# A nanobody on a TPR repeat protein, one change at a time

## The starting design and how it sits

The target is a TPR repeat-containing protein from the archaeon Methanohalophilus, perhaps one domain of it. TPR repeats are paired helices that often serve as docking surfaces for other proteins.

Target sequence: MEGMAAEKWFQLGFHAEYPEDKIRCYSRVLEVEKDSLIWDNEAIALVWTNKGIAHSDLTEYQEAIRCFDHALELDGNNPDIWYNRGIVYS

The binder is a nanobody of 117 residues, numbered straight along the chain and not by an antibody scheme.

Starting design: QVQLQESGGGLVEAGGSLRLSCLGSGLTSNFYFMGWFRQAPGKEREFVASIFSNFGLTNYADSVKGRFTISRDNAKNTVYLQMSSLKPEDTAVYYCAGETRSGRDVWGQGTQVTVSS

Computed backbone of the complex, before any changes:
């Protein structure tokens, strides 16, 4: 799977059934996307958001918050990210 | 409520073509990622093709590269899958799926494609 493009890792994460597999795939997106000039900040923020949701599904709430904070650094005016972060505290 | 609905499935001879459509409804501008997946009888659901709305990046399964083309019409909130050079092994239920900017996954009900030899 070496050399697999970020978009392939993304669709694998999207389709994965278990949160652990989602986290692994989205982590690979975040590592590999830096070799691509076409992923914009909104897309990268979505990947962080998805990883955060997967951590939250595993009740790993501190990890989830850290992921959402990364997403907010990239897309701080996105109310959807703030919403997801807020759900963790409820 | 965000929904996806597939259309365009049917019976086609090997070597033929079909165009599938996936119409988004509800909060339709929210889909950031959309794609097609398929499930043949007795097999696990597998990835076919995907497209990102903002920068148009596409991705294809190796088994369909060069034969299938995904495209998007943002004005109609519709994603298309143009299938060409169809083979019996392409027979499956095809699902449209998408992800909103909030990370919510949405799946359609599926449309049957049957390729006769």

Structures and outcomes alike are computed from modelled interfaces; no experiment stands behind them.

In the starting model, F33 of CDR1 packs against target residues F10, Q11 and F14, while Y32 sits by E42, A43 and L46 and hydrogen-bonds to D40. In CDR2, F52 meets F10 and W39. In CDR3, E99 packs on F14 and hydrogen-bonds to N50, R101 forms a salt bridge with E42, and D105 forms one with K22. Framework residues F37, R45 and W107 gather around H15.

## Residue 101 and the CDR1–CDR2 face

Problem: In CDR3, what does R101Y do, trading a positive charge for an aromatic ring?

Solution: It underperforms the starting design in silico, so R101 stays. The arginine's salt bridge with target E42 disappears, and the tyrosine only grazes E42, L46 and D80. F52 gains packing on E7. The likely reason is the lost charge pairing, which a neutral ring cannot replace.

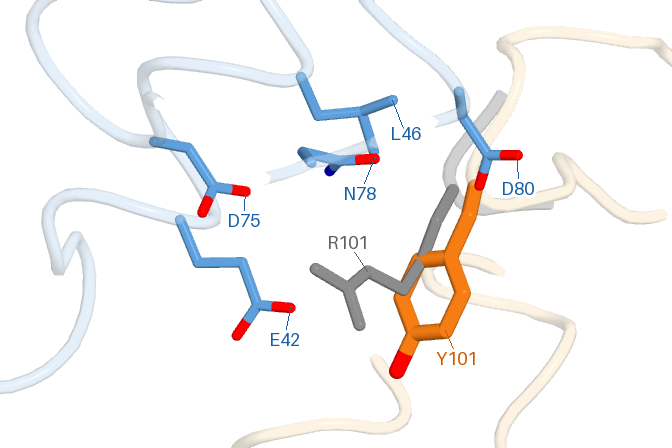
R101Y, with the old side chain in gray, the new one in orange and target residues including E42, L46 and D80 in blue. Here and below, any dashes link polar atoms that lie close in one sampled model; a bond that most other predictions lack is treated as absent in the text.

Problem: What if CDR1 and CDR2 change together, as Y32F/N54R/L57I?

Solution: The candidate outperforms the starting design in silico, and all three changes carry forward. F32 gives up the tyrosine's hydrogen bonds to D40 and the A43 backbone but now packs on F10, W39, A43 and L46. R54 forms a salt bridge with D40, where N54 made only slight contact. I57 keeps I38 but leaves E7, which F52 picks up. Opposite charges at R54 and D40 probably help, though the three shares can't be separated here.

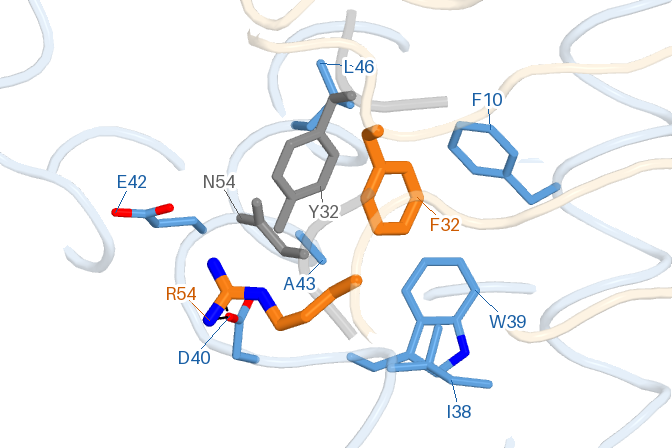
Y32F and N54R, near target residues F10, W39, D40, A43 and L46.

Problem: How much does the ring at CDR1 position 33 matter, if F33G removes it?

Solution: F33G underperforms the best design so far by a wide margin in silico, and F33 stays. The phenylalanine packs on target F10, Q11 and F14; the model cannot place the glycine variant with confidence. Glycine has no side chain to fill that greasy spot, which probably accounts for the drop.

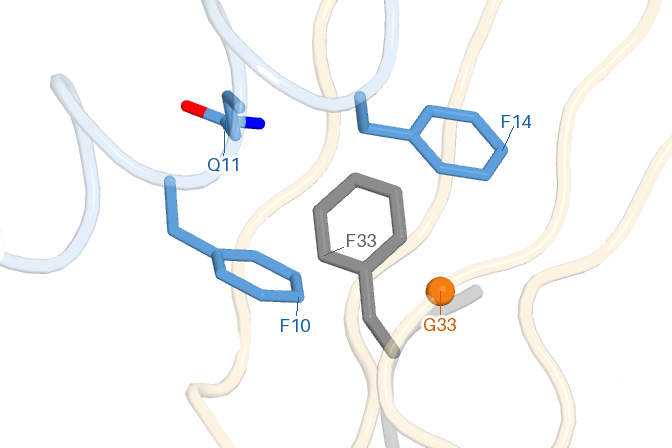
F33G, with target residues F10, Q11 and F14.

Problem: Can CDR2 and CDR3 take N59S/R101H/S102I?

Solution: Together they underperform the best design so far in silico, and none is kept. S59 loses a faint touch on E7. H101 still only skims E42 and L46, as the arginine now does in this design, and no longer reaches N78 or D80. I102 packs on D80 but lacks the serine's hydrogen bond to it and the backbone hydrogen bond to N84. An oily isoleucine beside an acid is a plausible weakness, but the trial does not isolate it.

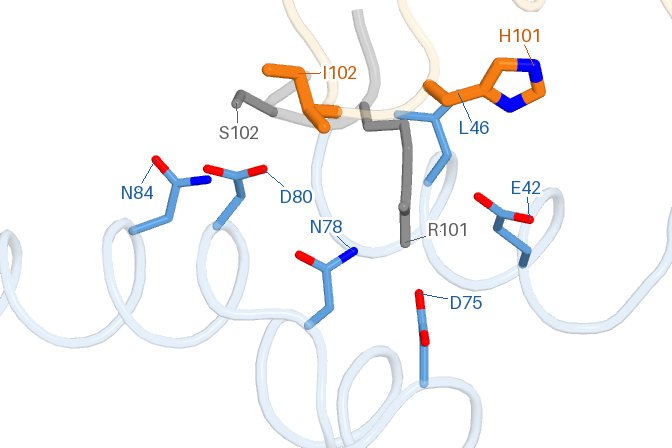
S102I and R101H, with target residues including E42, L46, D80 and N84.

Problem: What follows from R54N/I57L/R101S, which returns two CDR2 positions to their starting residues and shortens a CDR3 side chain?

Solution: This candidate performs about level with the best design so far in silico, so that design stands. N54 swaps the salt bridge with D40 for a hydrogen bond to the backbone of I38. L57 packs on E7 as well as I38, F55 also reaches I38, and S101 hydrogen-bonds to D80. The new polar contacts may roughly offset the lost charge pair.

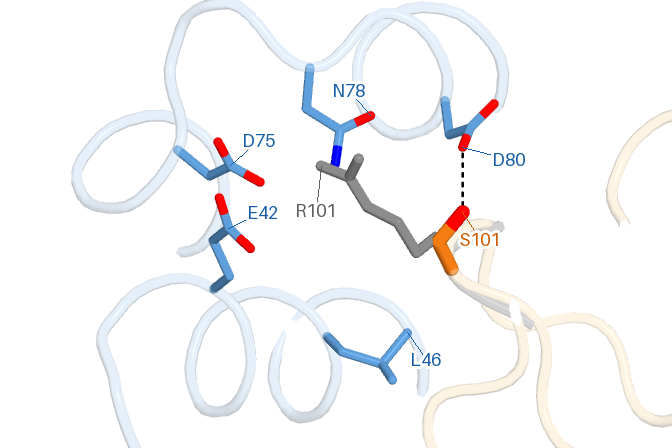
R101S, with target residues including E42, L46, N78 and D80.

## The base of CDR3, near F14

Problem: Is there room for a side chain at position 98, as in G98H?

Solution: G98H underperforms the best design so far by a wide margin in silico, and the glycine stays. Residue 98 itself changes little, brushing F14 before and after. The losses are next door, where R45 and W107 no longer pack on target H15. The bulk of histidine may be disturbing these neighbours.

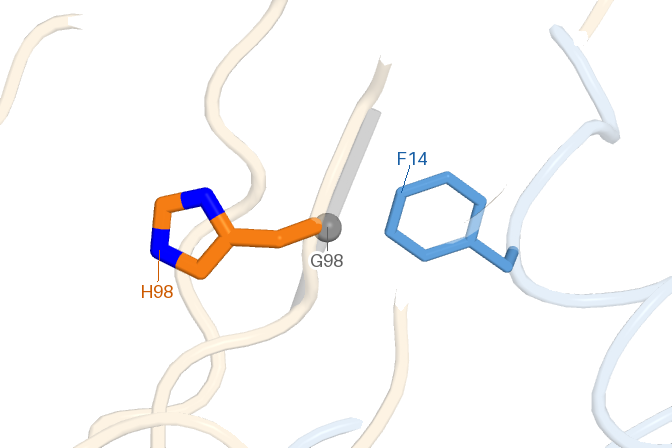
G98H, beside target residue F14.

Problem: Next door, what does A97E do by putting a longer, charged side chain in place of a methyl group?

Solution: It falls far short of the best design so far in silico, and A97 is retained. The alanine packs on target F14, whereas the glutamate has no reliably predicted placement. A negative charge is a poor match for an aromatic ring, which may be the cause.

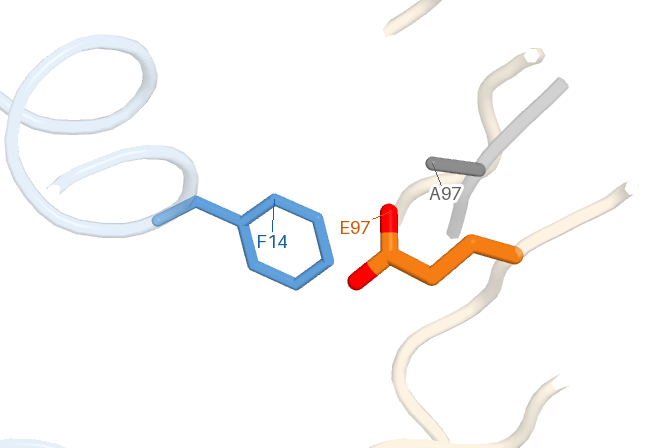
A97E, beside target residue F14.

Problem: Does position 99 prefer an acid or its neutral, shorter cousin, as in E99N?

Solution: E99N outperforms the best design so far by a wide margin in silico and is carried forward. Asparagine keeps the packing on F10 and F14 and the hydrogen bond to target N50, losing only the contact with L46. F55 gains packing on I38. A likely reason is that the same hydrogen bond is made without placing a charge against two phenylalanines.

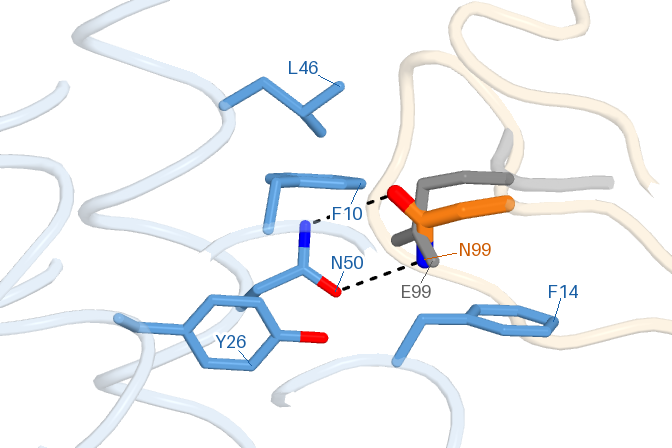
E99N, with target residues including F10, F14, L46 and N50.

## The CDR2 face, beside W39

Problem: Would a larger aromatic serve CDR2 better, as in F52W?

Solution: F52W underperforms the best design so far in silico, and F52 stays. The tryptophan touches more of the target, adding Q11 and I38 to E7, F10 and W39, and S50 gains a hydrogen bond to Q11. But R54, which pairs with both D40 and E42 in the best design so far, loses its salt bridge with E42. That lost charge pair may outweigh the extra packing.

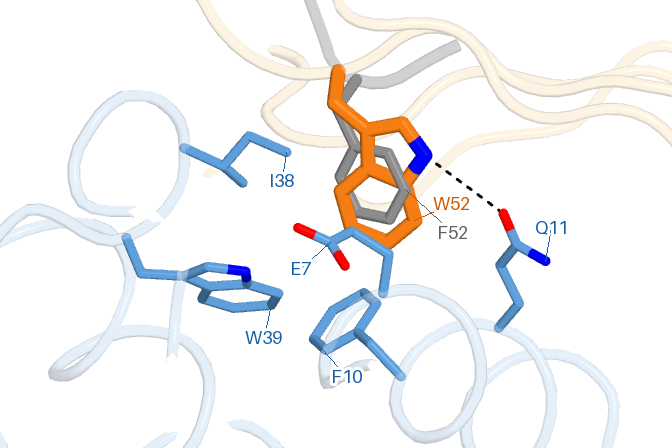
F52W, with target residues E7, F10, Q11, I38 and W39.

Problem: What of F52Y/R54H/G103I, which alters two CDR2 residues and one in CDR3?

Solution: The candidate underperforms the best design so far by a wide margin in silico, and nothing is kept. Y52 holds the old packing and adds a hydrogen bond to the backbone of E7. H54 packs on I38 but gives up the salt bridges with D40 and E42. At 103, the backbone now hydrogen-bonds to D80, R104 packs on I53, and S102 loses both D80 and N84. The missing charge pairs probably hurt, though the three changes cannot be told apart.

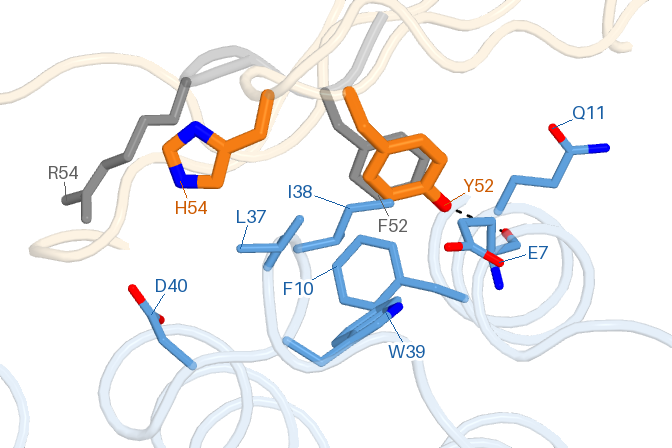
F52Y and R54H, with target residues including E7, F10, I38, W39 and D40.

Problem: Can F55R/G103S exchange a ring for a charge in CDR2 and add a small polar group in CDR3?

Solution: In silico it comes out about even with the best design so far, which remains in place. R55 forms a salt bridge with D35 and keeps L37 but drops I38, which R54 now covers. S103 packs on T49 and hydrogen-bonds to N50. S102 gains a hydrogen bond to D80 and loses its backbone one to N84. Gains and losses seem to balance.

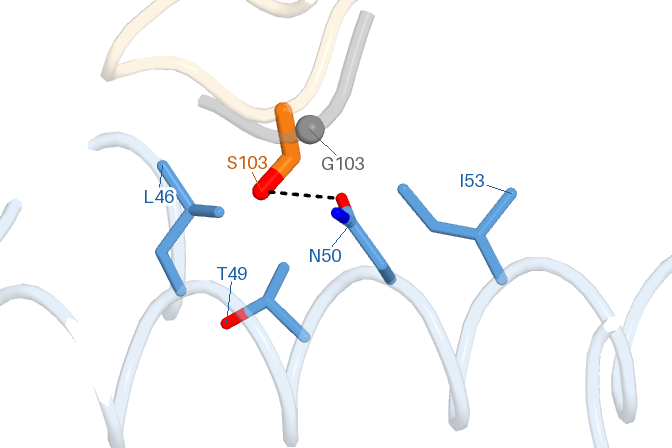
G103S, with target residues L46, T49, N50 and I53.

## CDR3 around N50

Problem: How does CDR3 respond to R104W, a bulky ring in place of a charged chain?

Solution: R104W underperforms the best design so far by a wide margin in silico, so R104 stays. The arginine has no steady contact with the target, and the tryptophan cannot be positioned with confidence. The contacts therefore don't explain the size of the drop.

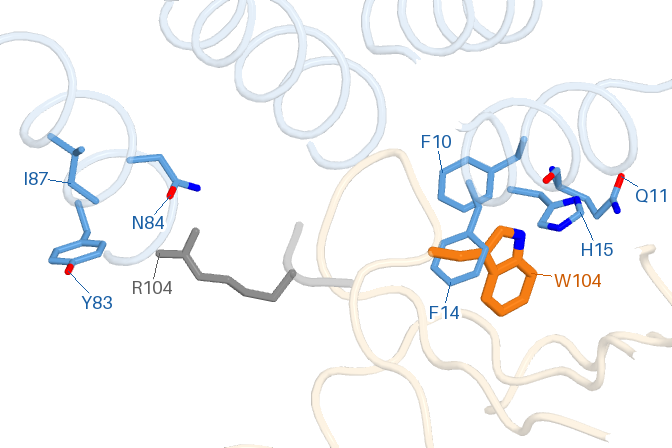
R104W laid onto the earlier design's pose, with target residues including F14, H15, Y83, N84 and I87.

Problem: What happens when F33I/N99W/G103Y alters CDR1 and CDR3 at once?

Solution: It lands far below the best design so far in silico, and all three changes are dropped. None of the new side chains has a dependable modelled position. What is given up is clear: the packing of F33 on F10, Q11 and F14, and that of N99 on F10 and F14 with its hydrogen bond to N50. The added bulk at 99 and 103 may not fit, but no single change can be blamed.

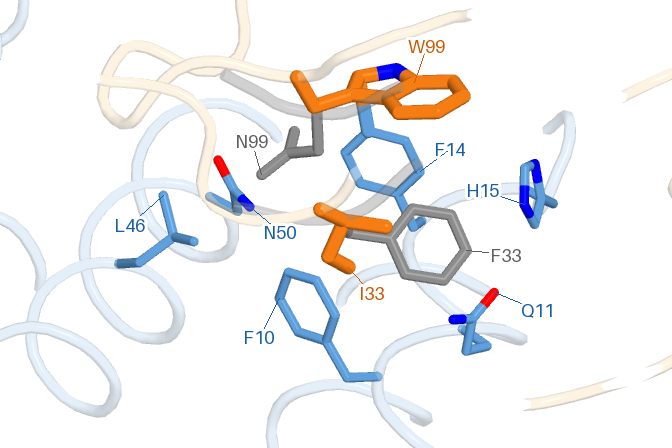
N99W and F33I, with target residues including F10, F14, H15, L46 and N50.

Problem: At position 99, is a still smaller polar residue enough, as in N99S?

Solution: N99S underperforms the best design so far by a wide margin in silico, and the asparagine stays. Serine still packs on F10 and F14, but the hydrogen bond to target N50 is gone; R54 gains only packing on D40. The shorter side chain probably cannot make the asparagine's polar contact.

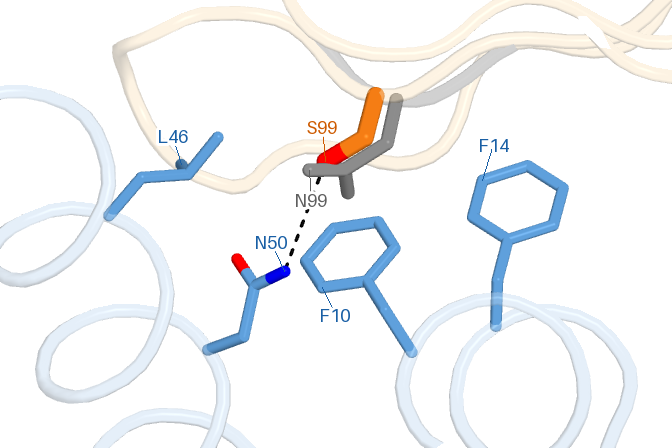
N99S, with target residues F10, F14, L46 and N50.

Problem: Does an acid fare any differently from histidine at position 98, as in G98D?

Solution: G98D also underperforms the best design so far by a wide margin in silico, and G98 remains. The aspartate merely brushes F14, as the glycine does, while W107 loses its packing on H15. Since histidine and aspartate differ in charge, the shared problem may simply be having a side chain here.

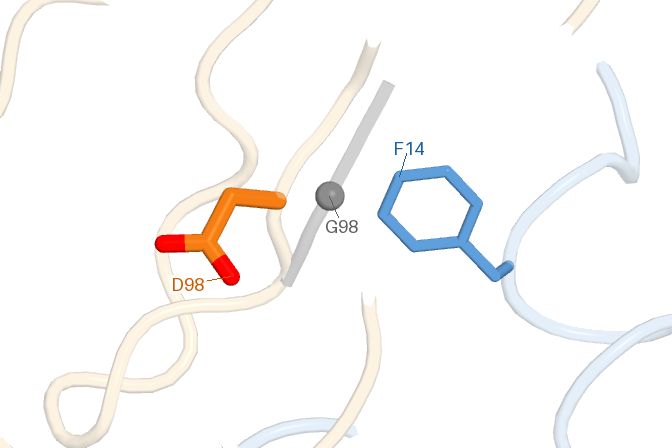
G98D, beside target residue F14.

## Residue 32 and the rim by E42

Problem: Taken alone, what does F32Y do by returning the hydroxyl to CDR1?

Solution: F32Y underperforms the best design so far in silico, and F32 is kept. Tyrosine gains a hydrogen bond to E42 and packs there, and still meets A43 and L46, but it leaves F10 and W39. F52 picks up A43. The plain ring probably suits this greasy patch better than one carrying a polar group.

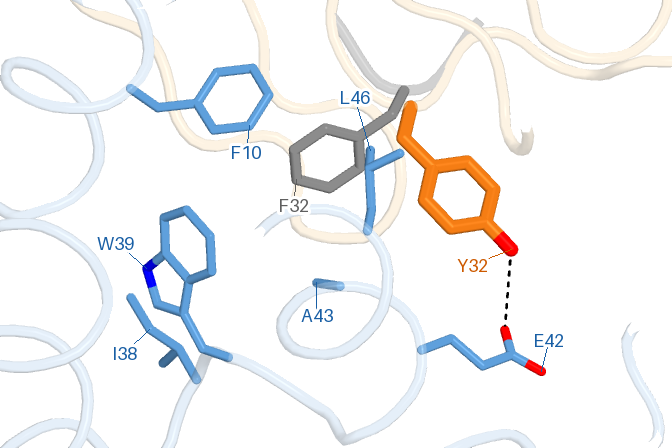
F32Y, with target residues including F10, W39, E42, A43 and L46.

Problem: What does S53P/R101Y do, pairing a proline in CDR2 with a tyrosine in CDR3?

Solution: The pair outperforms the best design so far in silico, and both changes are carried forward. Y101 packs on E42, where the arginine had only light contact, while F52 loses F10. Residue 53 has no steady contact before or after. R101Y alone fell short in the starting design, but there the arginine had a salt bridge to lose. How much the proline adds is unknown.

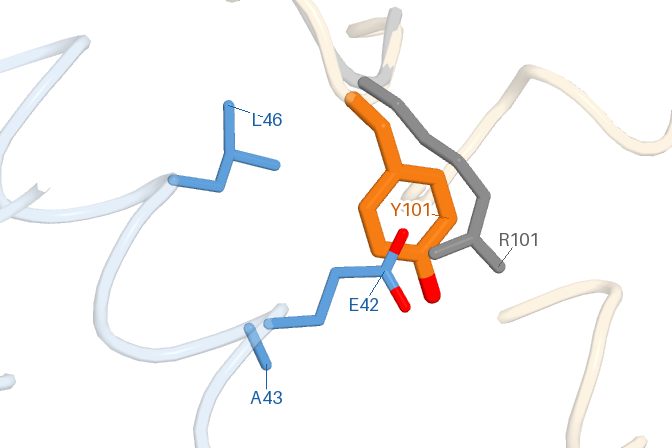
R101Y, with target residues E42, A43 and L46.

## The design that results

The overall best design carries Y32F, S53P, N54R, L57I, E99N and R101Y, and it outperforms the starting design by a wide margin in silico.

Final design: QVQLQESGGGLVEAGGSLRLSCLGSGLTSNFFFMGWFRQAPGKEREFVASIFPRFGITNYADSVKGRFTISRDNAKNTVYLQMSSLKPEDTAVYYCAGNTYSGRDVWGQGTQVTVSS

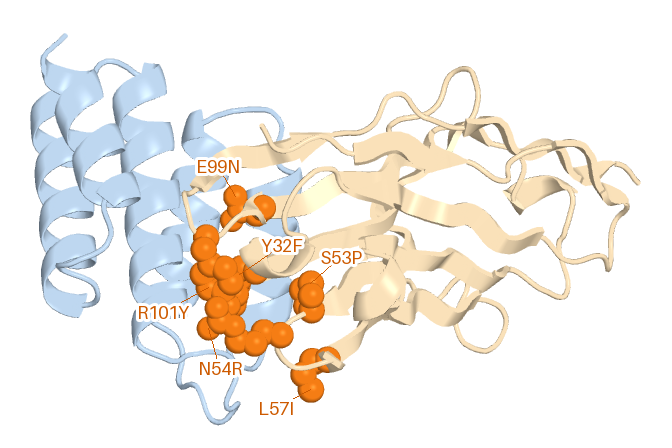
The whole final complex, with the target in pale blue, the binder in pale orange and the side chains that differ from the start as orange spheres.

## What this target wants from a binder

The predictions favor aromatic side chains over the target's greasy patch of F10, F14, W39, A43 and L46. Phenylalanine is the best choice tried at 32, where restoring tyrosine alone costs ground. F33 also looks essential: glycine fails badly, and isoleucine fails in company with other changes. At 52, tryptophan does worse despite more contacts, and tyrosine was tried only in a losing group.

Position 99 wants a compact, neutral side chain that can hydrogen-bond to N50. Asparagine does far better than glutamate or serine, and tryptophan appears only in a failed combination. Beside it, 97 should stay small and uncharged, and 98 should stay glycine.

Near D40 and E42, a positive charge at 54 is a reasonable choice, though asparagine held level in a mixed candidate. Residue 101 depends on its surroundings, so a change that fails in one design may deserve another try in a later one. S102 is best left alone for its contacts with D80 and N84, on thinner evidence.

The things to avoid are acids against F14, bulk at the base of CDR3 and tryptophan at 104. More contact is not always better, and changes made together leave their separate shares unknown.